Substitutions in a minibinder against a Streptomyces Uma2 family endonuclease

The target is a Uma2 family endonuclease from Streptomyces.

Target sequence: MTVMAAHDPLHRGTHLLDTFLGLELPDGYRAELIEGEIHVSPPPDGDHEDLVYRVIAQVVANSATRMAFSGNKGLLLAEGDHVIPDITFVPHASRLFRGAPSWMEPDGVAMVVEVTSGRPDRDETVKRRLYSLSGIPLYLLADRGRSTLTLHSVPAGEDYKGRFTVAFGEPVPLPEPFAFDLDTAEFL

Starting minibinder: MTEEQKEYKKKKQQILSQLARKFIEEYQELLEEEDSEEEIEEKQQELKEEYFNLVKQRTEQLEEAYQ

Co-folded model of the target and the binder:
Amino acid sequence: MTVMAAHDPLHRGTHLLDTFLGLELPDGYRAELIEGEIHVSPPPDGDHEDLVYRVIAQVVANSATRMAFSGNKGLLLAEGDHVIPDITFVPHASRLFRGAPSWMEPDGVAMVVEVTSGRPDRDETVKRRLYSLSGIPLYLLADRGRSTLTLHSVPAGEDYKGRFTVAFGEPVPLPEPFAFDLDTAEFL
Amino acid sequence: MTEEQKEYKKKKQQILSQLARKFIEEYQELLEEEDSEEEIEEKQQELKEEYFNLVKQRTEQLEEAYQ
Repeated sequence: MTVMAAHDPLHRGTHLLDTFLGLELPDGYRAELIEGEIHVSPPPDGDHEDLVYRVIAQVVANSATRMAFSGNKGLLLAEGDHVIPDITFVPHASRLFRGAPSWMEPDGVAMVVEVTSGRPDRDETVKRRLYSLSGIPLYLLADRGRSTLTLHSVPAGEDYKGRFTVAFGEPVPLPEPFAFDLDTAEFL
Repeated sequence: MTEEQKEYKKKKQQILSQLARKFIEEYQELLEEEDSEEEIEEKQQELKEEYFNLVKQRTEQLEEAYQ
């Protein structure tokens, strides 16, 4: 008796979404569905999380529009992709998170943030395309490997028209609705 | 960078991260507990002032220790 019947790939291929939504993972692990593939990630390291918290703290302290945020919010993106940005910011007054399903549509999201290691990352390239297709107005990429920040703005189909890149240590002007300069002097 | 400079920077990063996490946790609790925009604005300003004051105090203390 082979194990193939318990692991029917054709059946999983035709029901991939059901399989993805039903995954059981160890604590702290997360799964994303990107371009028809299930991507499983371990918990992030402490340096990743420290950078995440520094971005959040500055937004909470300085944003012209009061933001609510999540580091664990699933987004249902344009082509049916299921992505969990490292940070999702929404205007607090929109109440967008209240009552939202686990995989929320992106309408009303003000900014998403990704923190990466800086190696060429096909997931980042794909995520940038998906965020733009989904109309998310701002996408901030913190690349730890290159020590750079890139703010993408003005989504236009499959890519953003605006791009502003600086090294860690230089400020990132965040436009409305944030309207403040992100201070990166203490980013690692 | 000298070993002392590396140690200072590492400790500074740790202080900044601890303070940011505390501030963020308090902010999240505020948003969950309060629906009044006026109360949120007032309390958020208090949390922000405390956060910045602690950052200044703790980083100045650290800098003095490494002088």

The structures are predicted, and every effect on binding is a computed judgment of the interface, not a measurement.

The first variant, F52R in helix 2, ranks far lower than the starting design, which serves as the template. The binder's F52 rests against target A61. Arginine trades that packing for hydrogen bonds to the A61 backbone and to target N62, while the neighboring binder residue Y51 loses its contact with target A57. In this background, the new polar bonds apparently do not pay for the lost nonpolar contact.

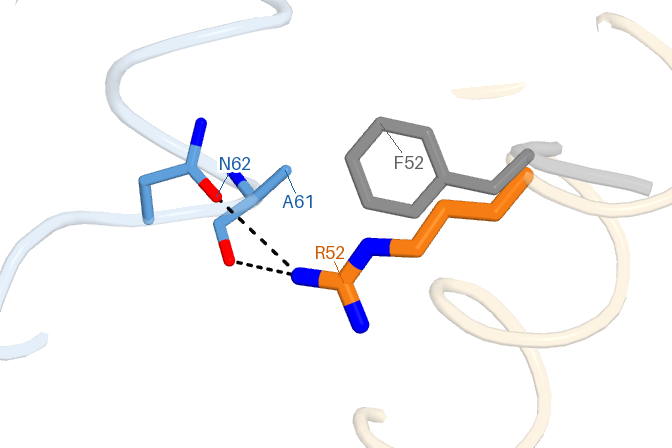
F52R beside target A61 and N62, with the old side chain in gray, the new one in orange and target residues in blue. Throughout, dashed lines are the polar contacts of just the one model drawn; some don't hold up in repeat predictions, and the text doesn't count them.

With D35E, in the binder's loop, predicted binding is essentially unchanged, and the template stays as it is. D35 forms salt bridges with target R95 and R98, whereas the longer glutamate finds no lasting partner. The contact of binder Y51 with target A57 also disappears. Neither the loop's charge pairs nor that contact seems indispensable.

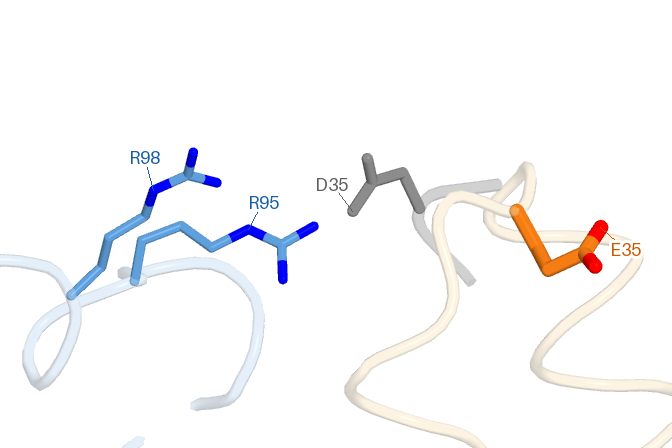
D35E with target R95 and R98.

Y51I, in helix 2, is computed to be strongly unfavorable. Isoleucine does not keep the tyrosine's contact with target A57, and the binder shifts. On helix 1, K12 stops packing against target E186, S17 stops packing against target D50, and R21 loses its salt bridge to D50. Since D35E loses the A57 contact at no evident cost, the tyrosine may matter more for holding the helices in position.

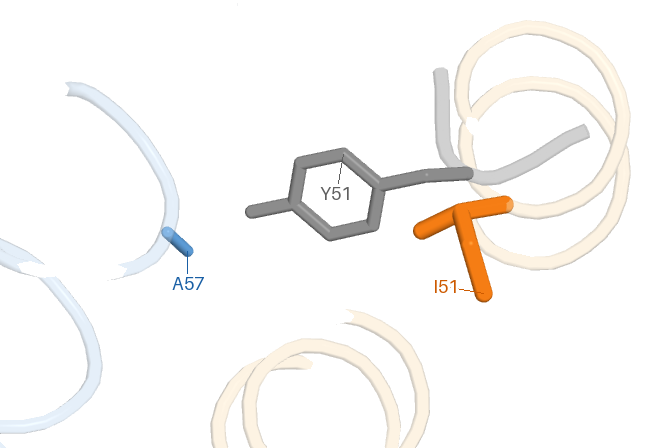
Y51I next to target A57.

Y27F, in helix 1, sharply reduces predicted binding. Y27 lies against target V60 and F69 and hydrogen bonds to the backbone of target M67. Phenylalanine keeps the ring and lacks only the hydroxyl, yet the binder can no longer be placed reliably. This suggests that the hydroxyl helps fix the ring at the edge of the target's strand.

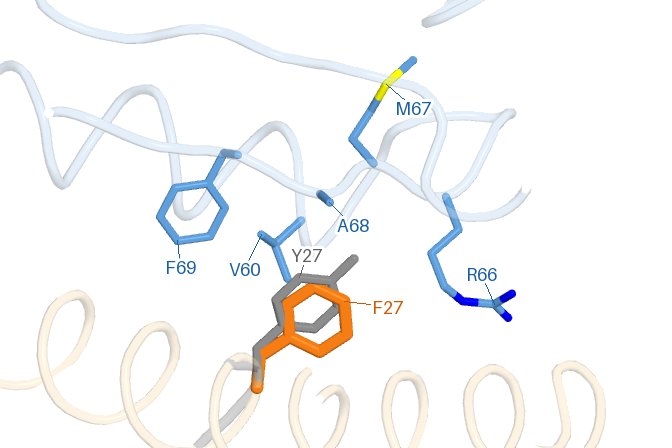
Y27F overlaid on the template's pose, with target V60, R66, M67, A68 and F69.

The modelled interaction gets much weaker with Y51L. The template's contact with target A57 gives way to an uncertain binding mode. Leucine suits a helix better than isoleucine does, so the two results together point to a need for tyrosine's size, ring or hydroxyl.

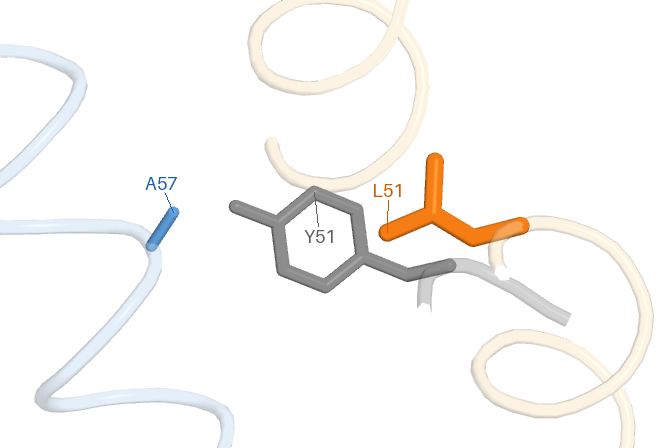
Y51L next to target A57.

Q44D, in helix 2, ranks about level with the template and is not kept. Q44 hydrogen bonds to target R66 and the backbone of target V60, and aspartate replaces these bonds with a salt bridge to R66. Binder A20 gains contact with target R54, and binder D35 gains a backbone hydrogen bond to target R95. Meanwhile, binder S17 loses a hydrogen bond to target D50, and binder Y27 loses its M67 bond and F69 packing. The changes may offset each other, and they caution against explaining Y27F by one hydrogen bond alone.

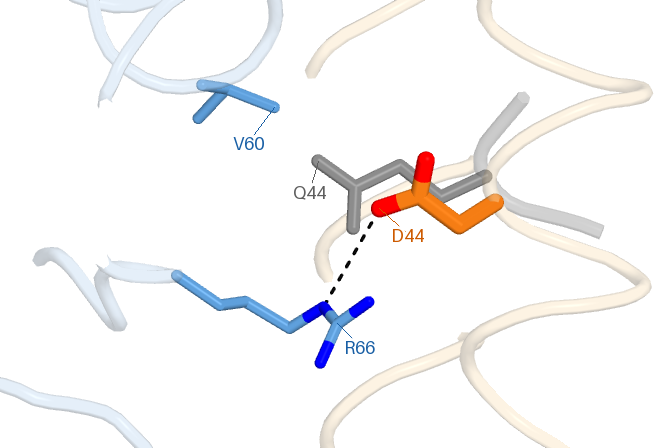
Q44D with target V60 and R66.

K9R/L16M, both in helix 1, ranks far lower. Position 9 only grazes target L188 with either side chain. L16 touches target R54 and E186, but methionine keeps only R54. Binder K12 also loses its packing against E186, and binder Q13 loses hydrogen bonds to R54 and the E186 backbone. Disturbance of this patch is a plausible cause, although neither substitution is tested alone.

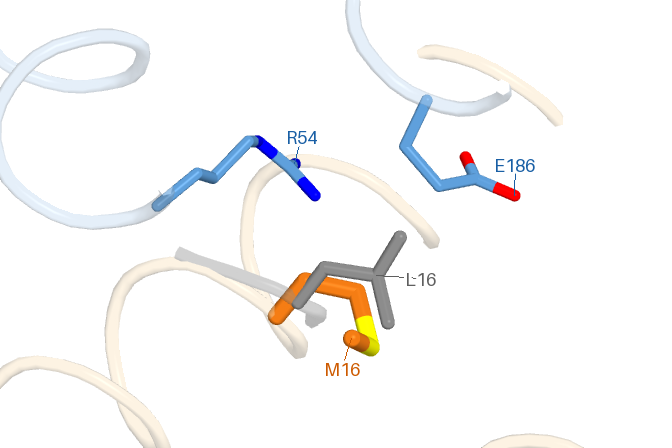
L16M with target R54 and E186.

Predicted binding is greatly reduced by Y51E/F52H. The two original rings cover target A57 and A61, and with a charged and a polar residue in their place no dependable pose emerges. Their effects cannot be separated, but the result fits the earlier losses at both positions.

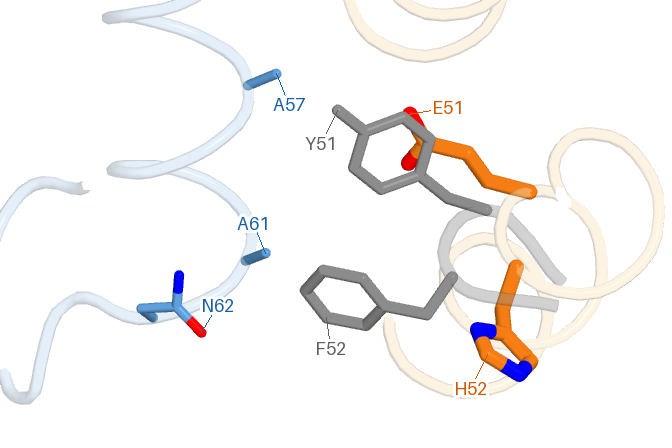
Y51E/F52H with target A57, A61 and N62.

Q13W, in helix 1, is computed to be favorable and becomes the new template. Glutamine hydrogen bonds to target R54 and E186 and touches L188. Tryptophan spreads across target D50, L51, R54, E186, F187 and L188, with a hydrogen bond to D50. Binder A20 now meets R54 and binder Q28 bonds to the target's F69 backbone, while binder S17 and R21 lose polar links to D50. The broad indole probably helps by covering both hydrophobic residues and the carbon portions of charged ones.

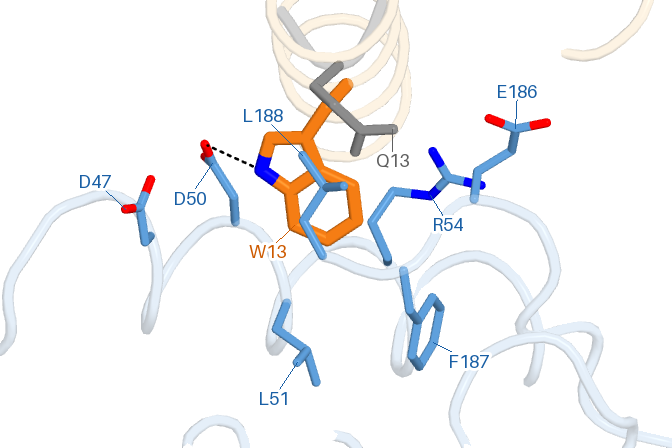
Q13W among target D47, D50, L51, R54, E186, F187 and L188.

On this template, K12D makes the modelled interaction much weaker. The helix 1 lysine lies along target E186 and forms a salt bridge with it, while aspartate makes no stable contact. Binder L16 also loses E186, and binder A20 loses target Y53 and R54. Reversing the charge opposite a glutamate likely loosens this whole stretch of helix.

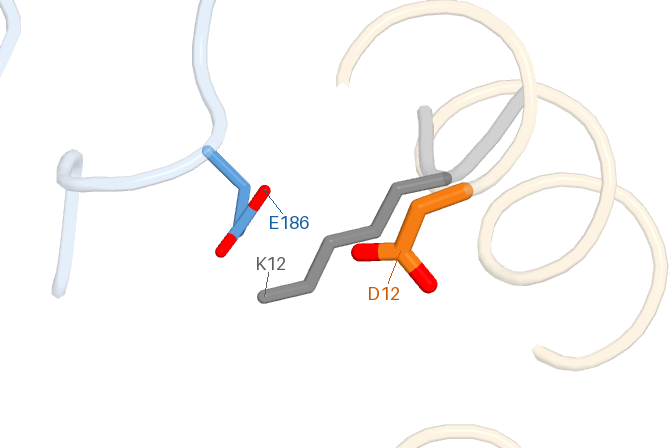
K12D opposite target E186.

I24V/Q44H improves predicted binding, and both substitutions join W13 in the template. On helix 1, valine keeps the isoleucine's contacts with target Y53, I56 and A57 and also reaches F69. On helix 2, histidine preserves the hydrogen bonds to target R66 and the V60 backbone and adds packing against V60. Binder Y27 picks up R66, while binder A20 and Y51 lose Y53 and A57, respectively. A snugger central fit could explain the gain, but neither substitution can be credited individually.

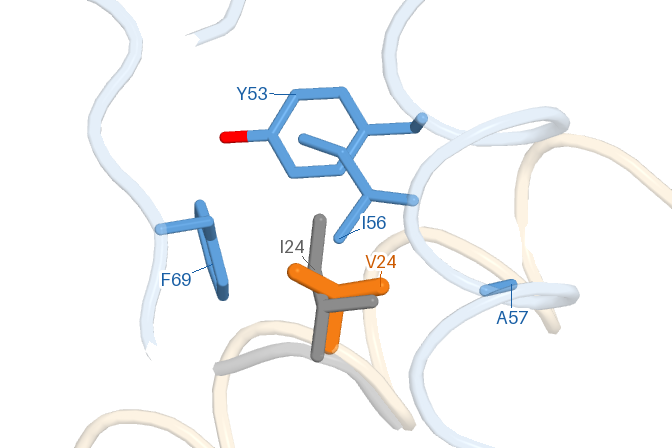
I24V with target Y53, I56, A57 and F69.

V24K/H44Y is computed to be highly unfavorable. The template's hydrophobic contacts at 24 and hydrogen bonds at 44 are replaced by a complex too uncertain to interpret. Lysine would bring a charge into a nonpolar patch, and tyrosine may be too bulky beside target V60 and R66. Either or both could be responsible.

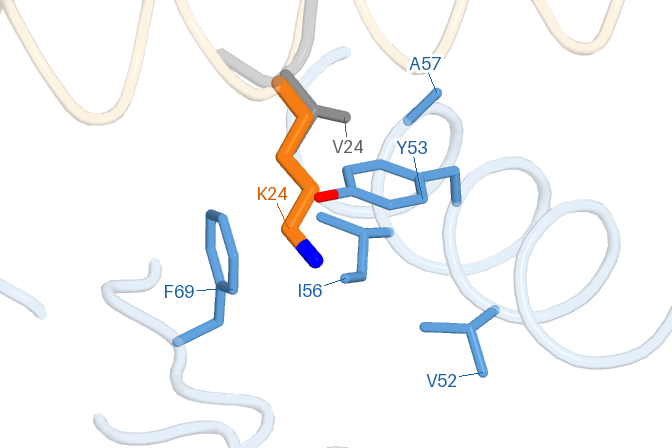
V24K overlaid on the template's pose, with target V52, Y53, I56, A57 and F69.

W13L ranks lower than the template. Here tryptophan covers target D50, R54, E186, F187 and L188, whereas leucine reaches only E186. The salt bridge from binder R21 to D50 returns without making up the difference. Hydrophobicity alone seems insufficient at this position, where the breadth of the ring probably counts.

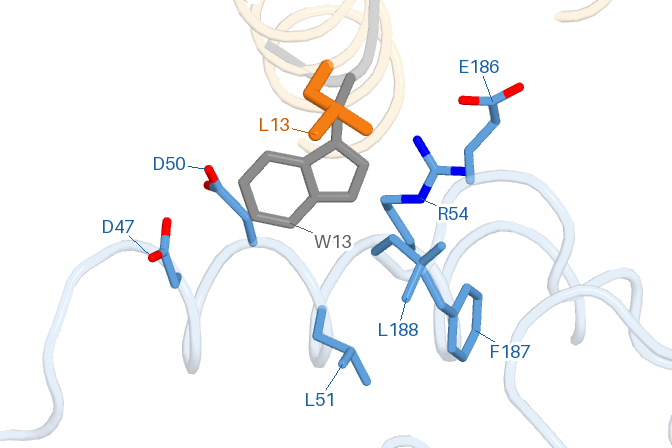
W13L among target D47, D50, L51, R54, E186, F187 and L188.

With A20I/Q28I, both in helix 1, predicted binding drops steeply. In the template, A20 sits against target R54, and Q28 touches target F69 and hydrogen bonds to its backbone. The variant has no trustworthy placement. Isoleucine might crowd the interface at 20, and its side chain cannot hydrogen bond at 28, but the share of each is unknown.

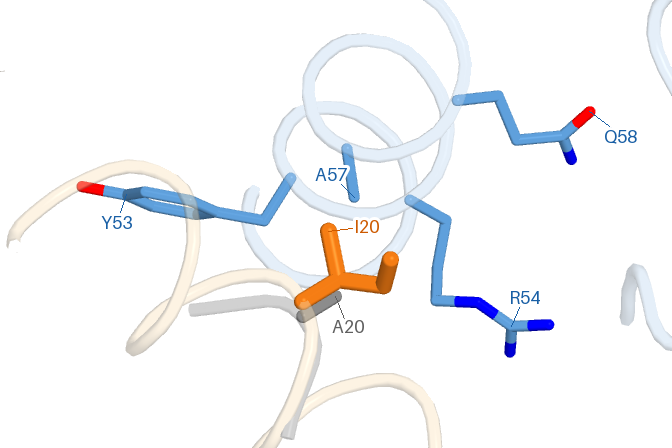
A20I overlaid on the template's pose, with target Y53, R54, A57 and Q58.

L16D/S17D weakens the modelled interaction. Binder L16 ordinarily contacts target R54 and E186, and S17 contacts target D50. The new aspartates sit close to E186 and D50, respectively, where like charges would be expected to repel. Binder K12 loses its hold on E186 and binder A20 loses R54. A backbone hydrogen bond from binder W13 to R54 and a restored salt bridge from binder R21 to D50 do not compensate.

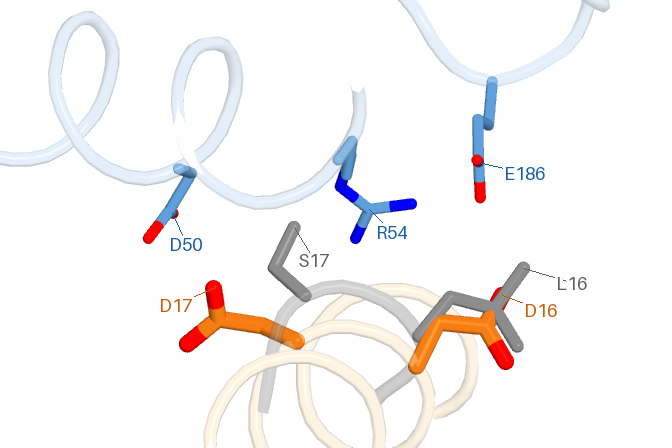
L16D/S17D with target D50, R54 and E186.

W13Q/F52R leaves predicted binding about the same and is not carried forward. Glutamine exchanges most of the indole's packing for hydrogen bonds to target R54 and E186, and arginine bonds to the target's A61 backbone. Binder S17 and R21 gain polar contacts with target R54 and D50, while binder D35 loses its bonds to target R95 and binder K48 its bond to A61. The earlier single substitutions would suggest a loss, and the contacts do not explain its absence. The effects may depend on the background, which now includes V24 and H44.

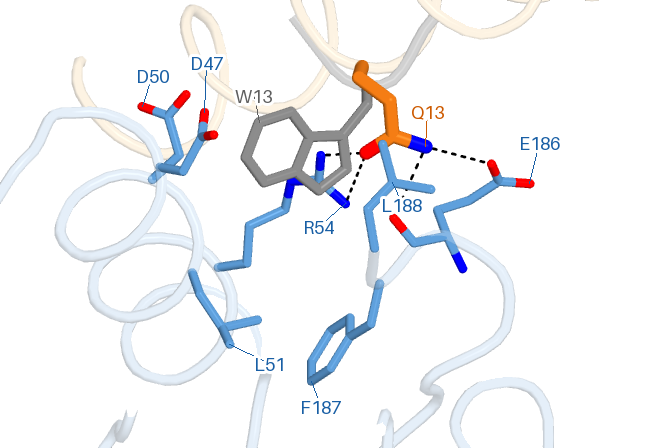
W13Q, from W13Q/F52R, with target D47, D50, L51, R54, E186, F187 and L188.

W13Q/E37D is computed to be roughly neutral, so the template is retained. Glutamine again hydrogen bonds to target R54 and E186. On helix 2, shortening E37 to aspartate moves its salt bridge from target R66 to R95. Binder D35 loses its own bridge to R95, and binder K48 loses its hydrogen bond to target A61. Glutamine thus appears workable at 13 in these combinations.

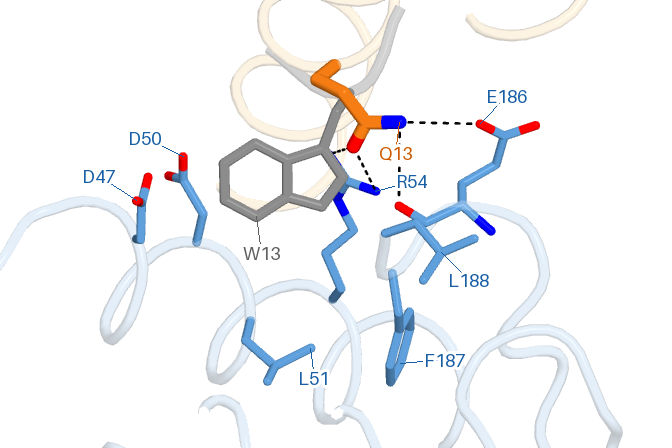
W13Q, from W13Q/E37D, with target D47, D50, L51, R54, E186, F187 and L188.

The best design overall is Q13W/I24V/Q44H, which ranks far higher than the start and has a confidently predicted interface.

Final sequence: MTEEQKEYKKKKWQILSQLARKFVEEYQELLEEEDSEEEIEEKHQELKEEYFNLVKQRTEQLEEAYQ

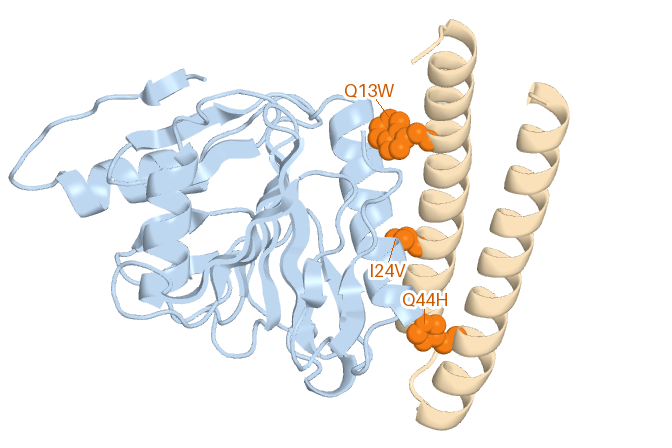
The final complex, with the target in pale blue, the binder in pale orange and the side chains of Q13W/I24V/Q44H as orange spheres.

For this target, the predictions favor a nonpolar center in which binder F23, V24 and Y27 cover target Y53, I56, A57, V60, A61 and F69, with tyrosine specifically at 27. Valine at 24 is favored together with histidine at 44, which both packs and hydrogen bonds. Toward the target's C terminus, the preferred binder residues are a broad tryptophan at 13, a positive lysine at 12 and leucine at 16, although glutamine at 13 holds level in some combinations. Binder Y51 is worth keeping even without a steady target contact, and F52 is the safer choice, since arginine is tolerated there in only one of two backgrounds. The acidic residues at 35 and 37, facing the target's arginines, appear more forgiving of length.

The predictions argue against acids on helix 1 near target D50 and E186, aliphatic replacements for binder Y51 or W13, and removal of the Y27 hydroxyl. They also disfavor K9R/L16M, V24K/H44Y and A20I/Q28I as pairs, so a small residue at 20, an uncharged one at 24 and a hydrogen bonding glutamine at 28 remain the prudent choices.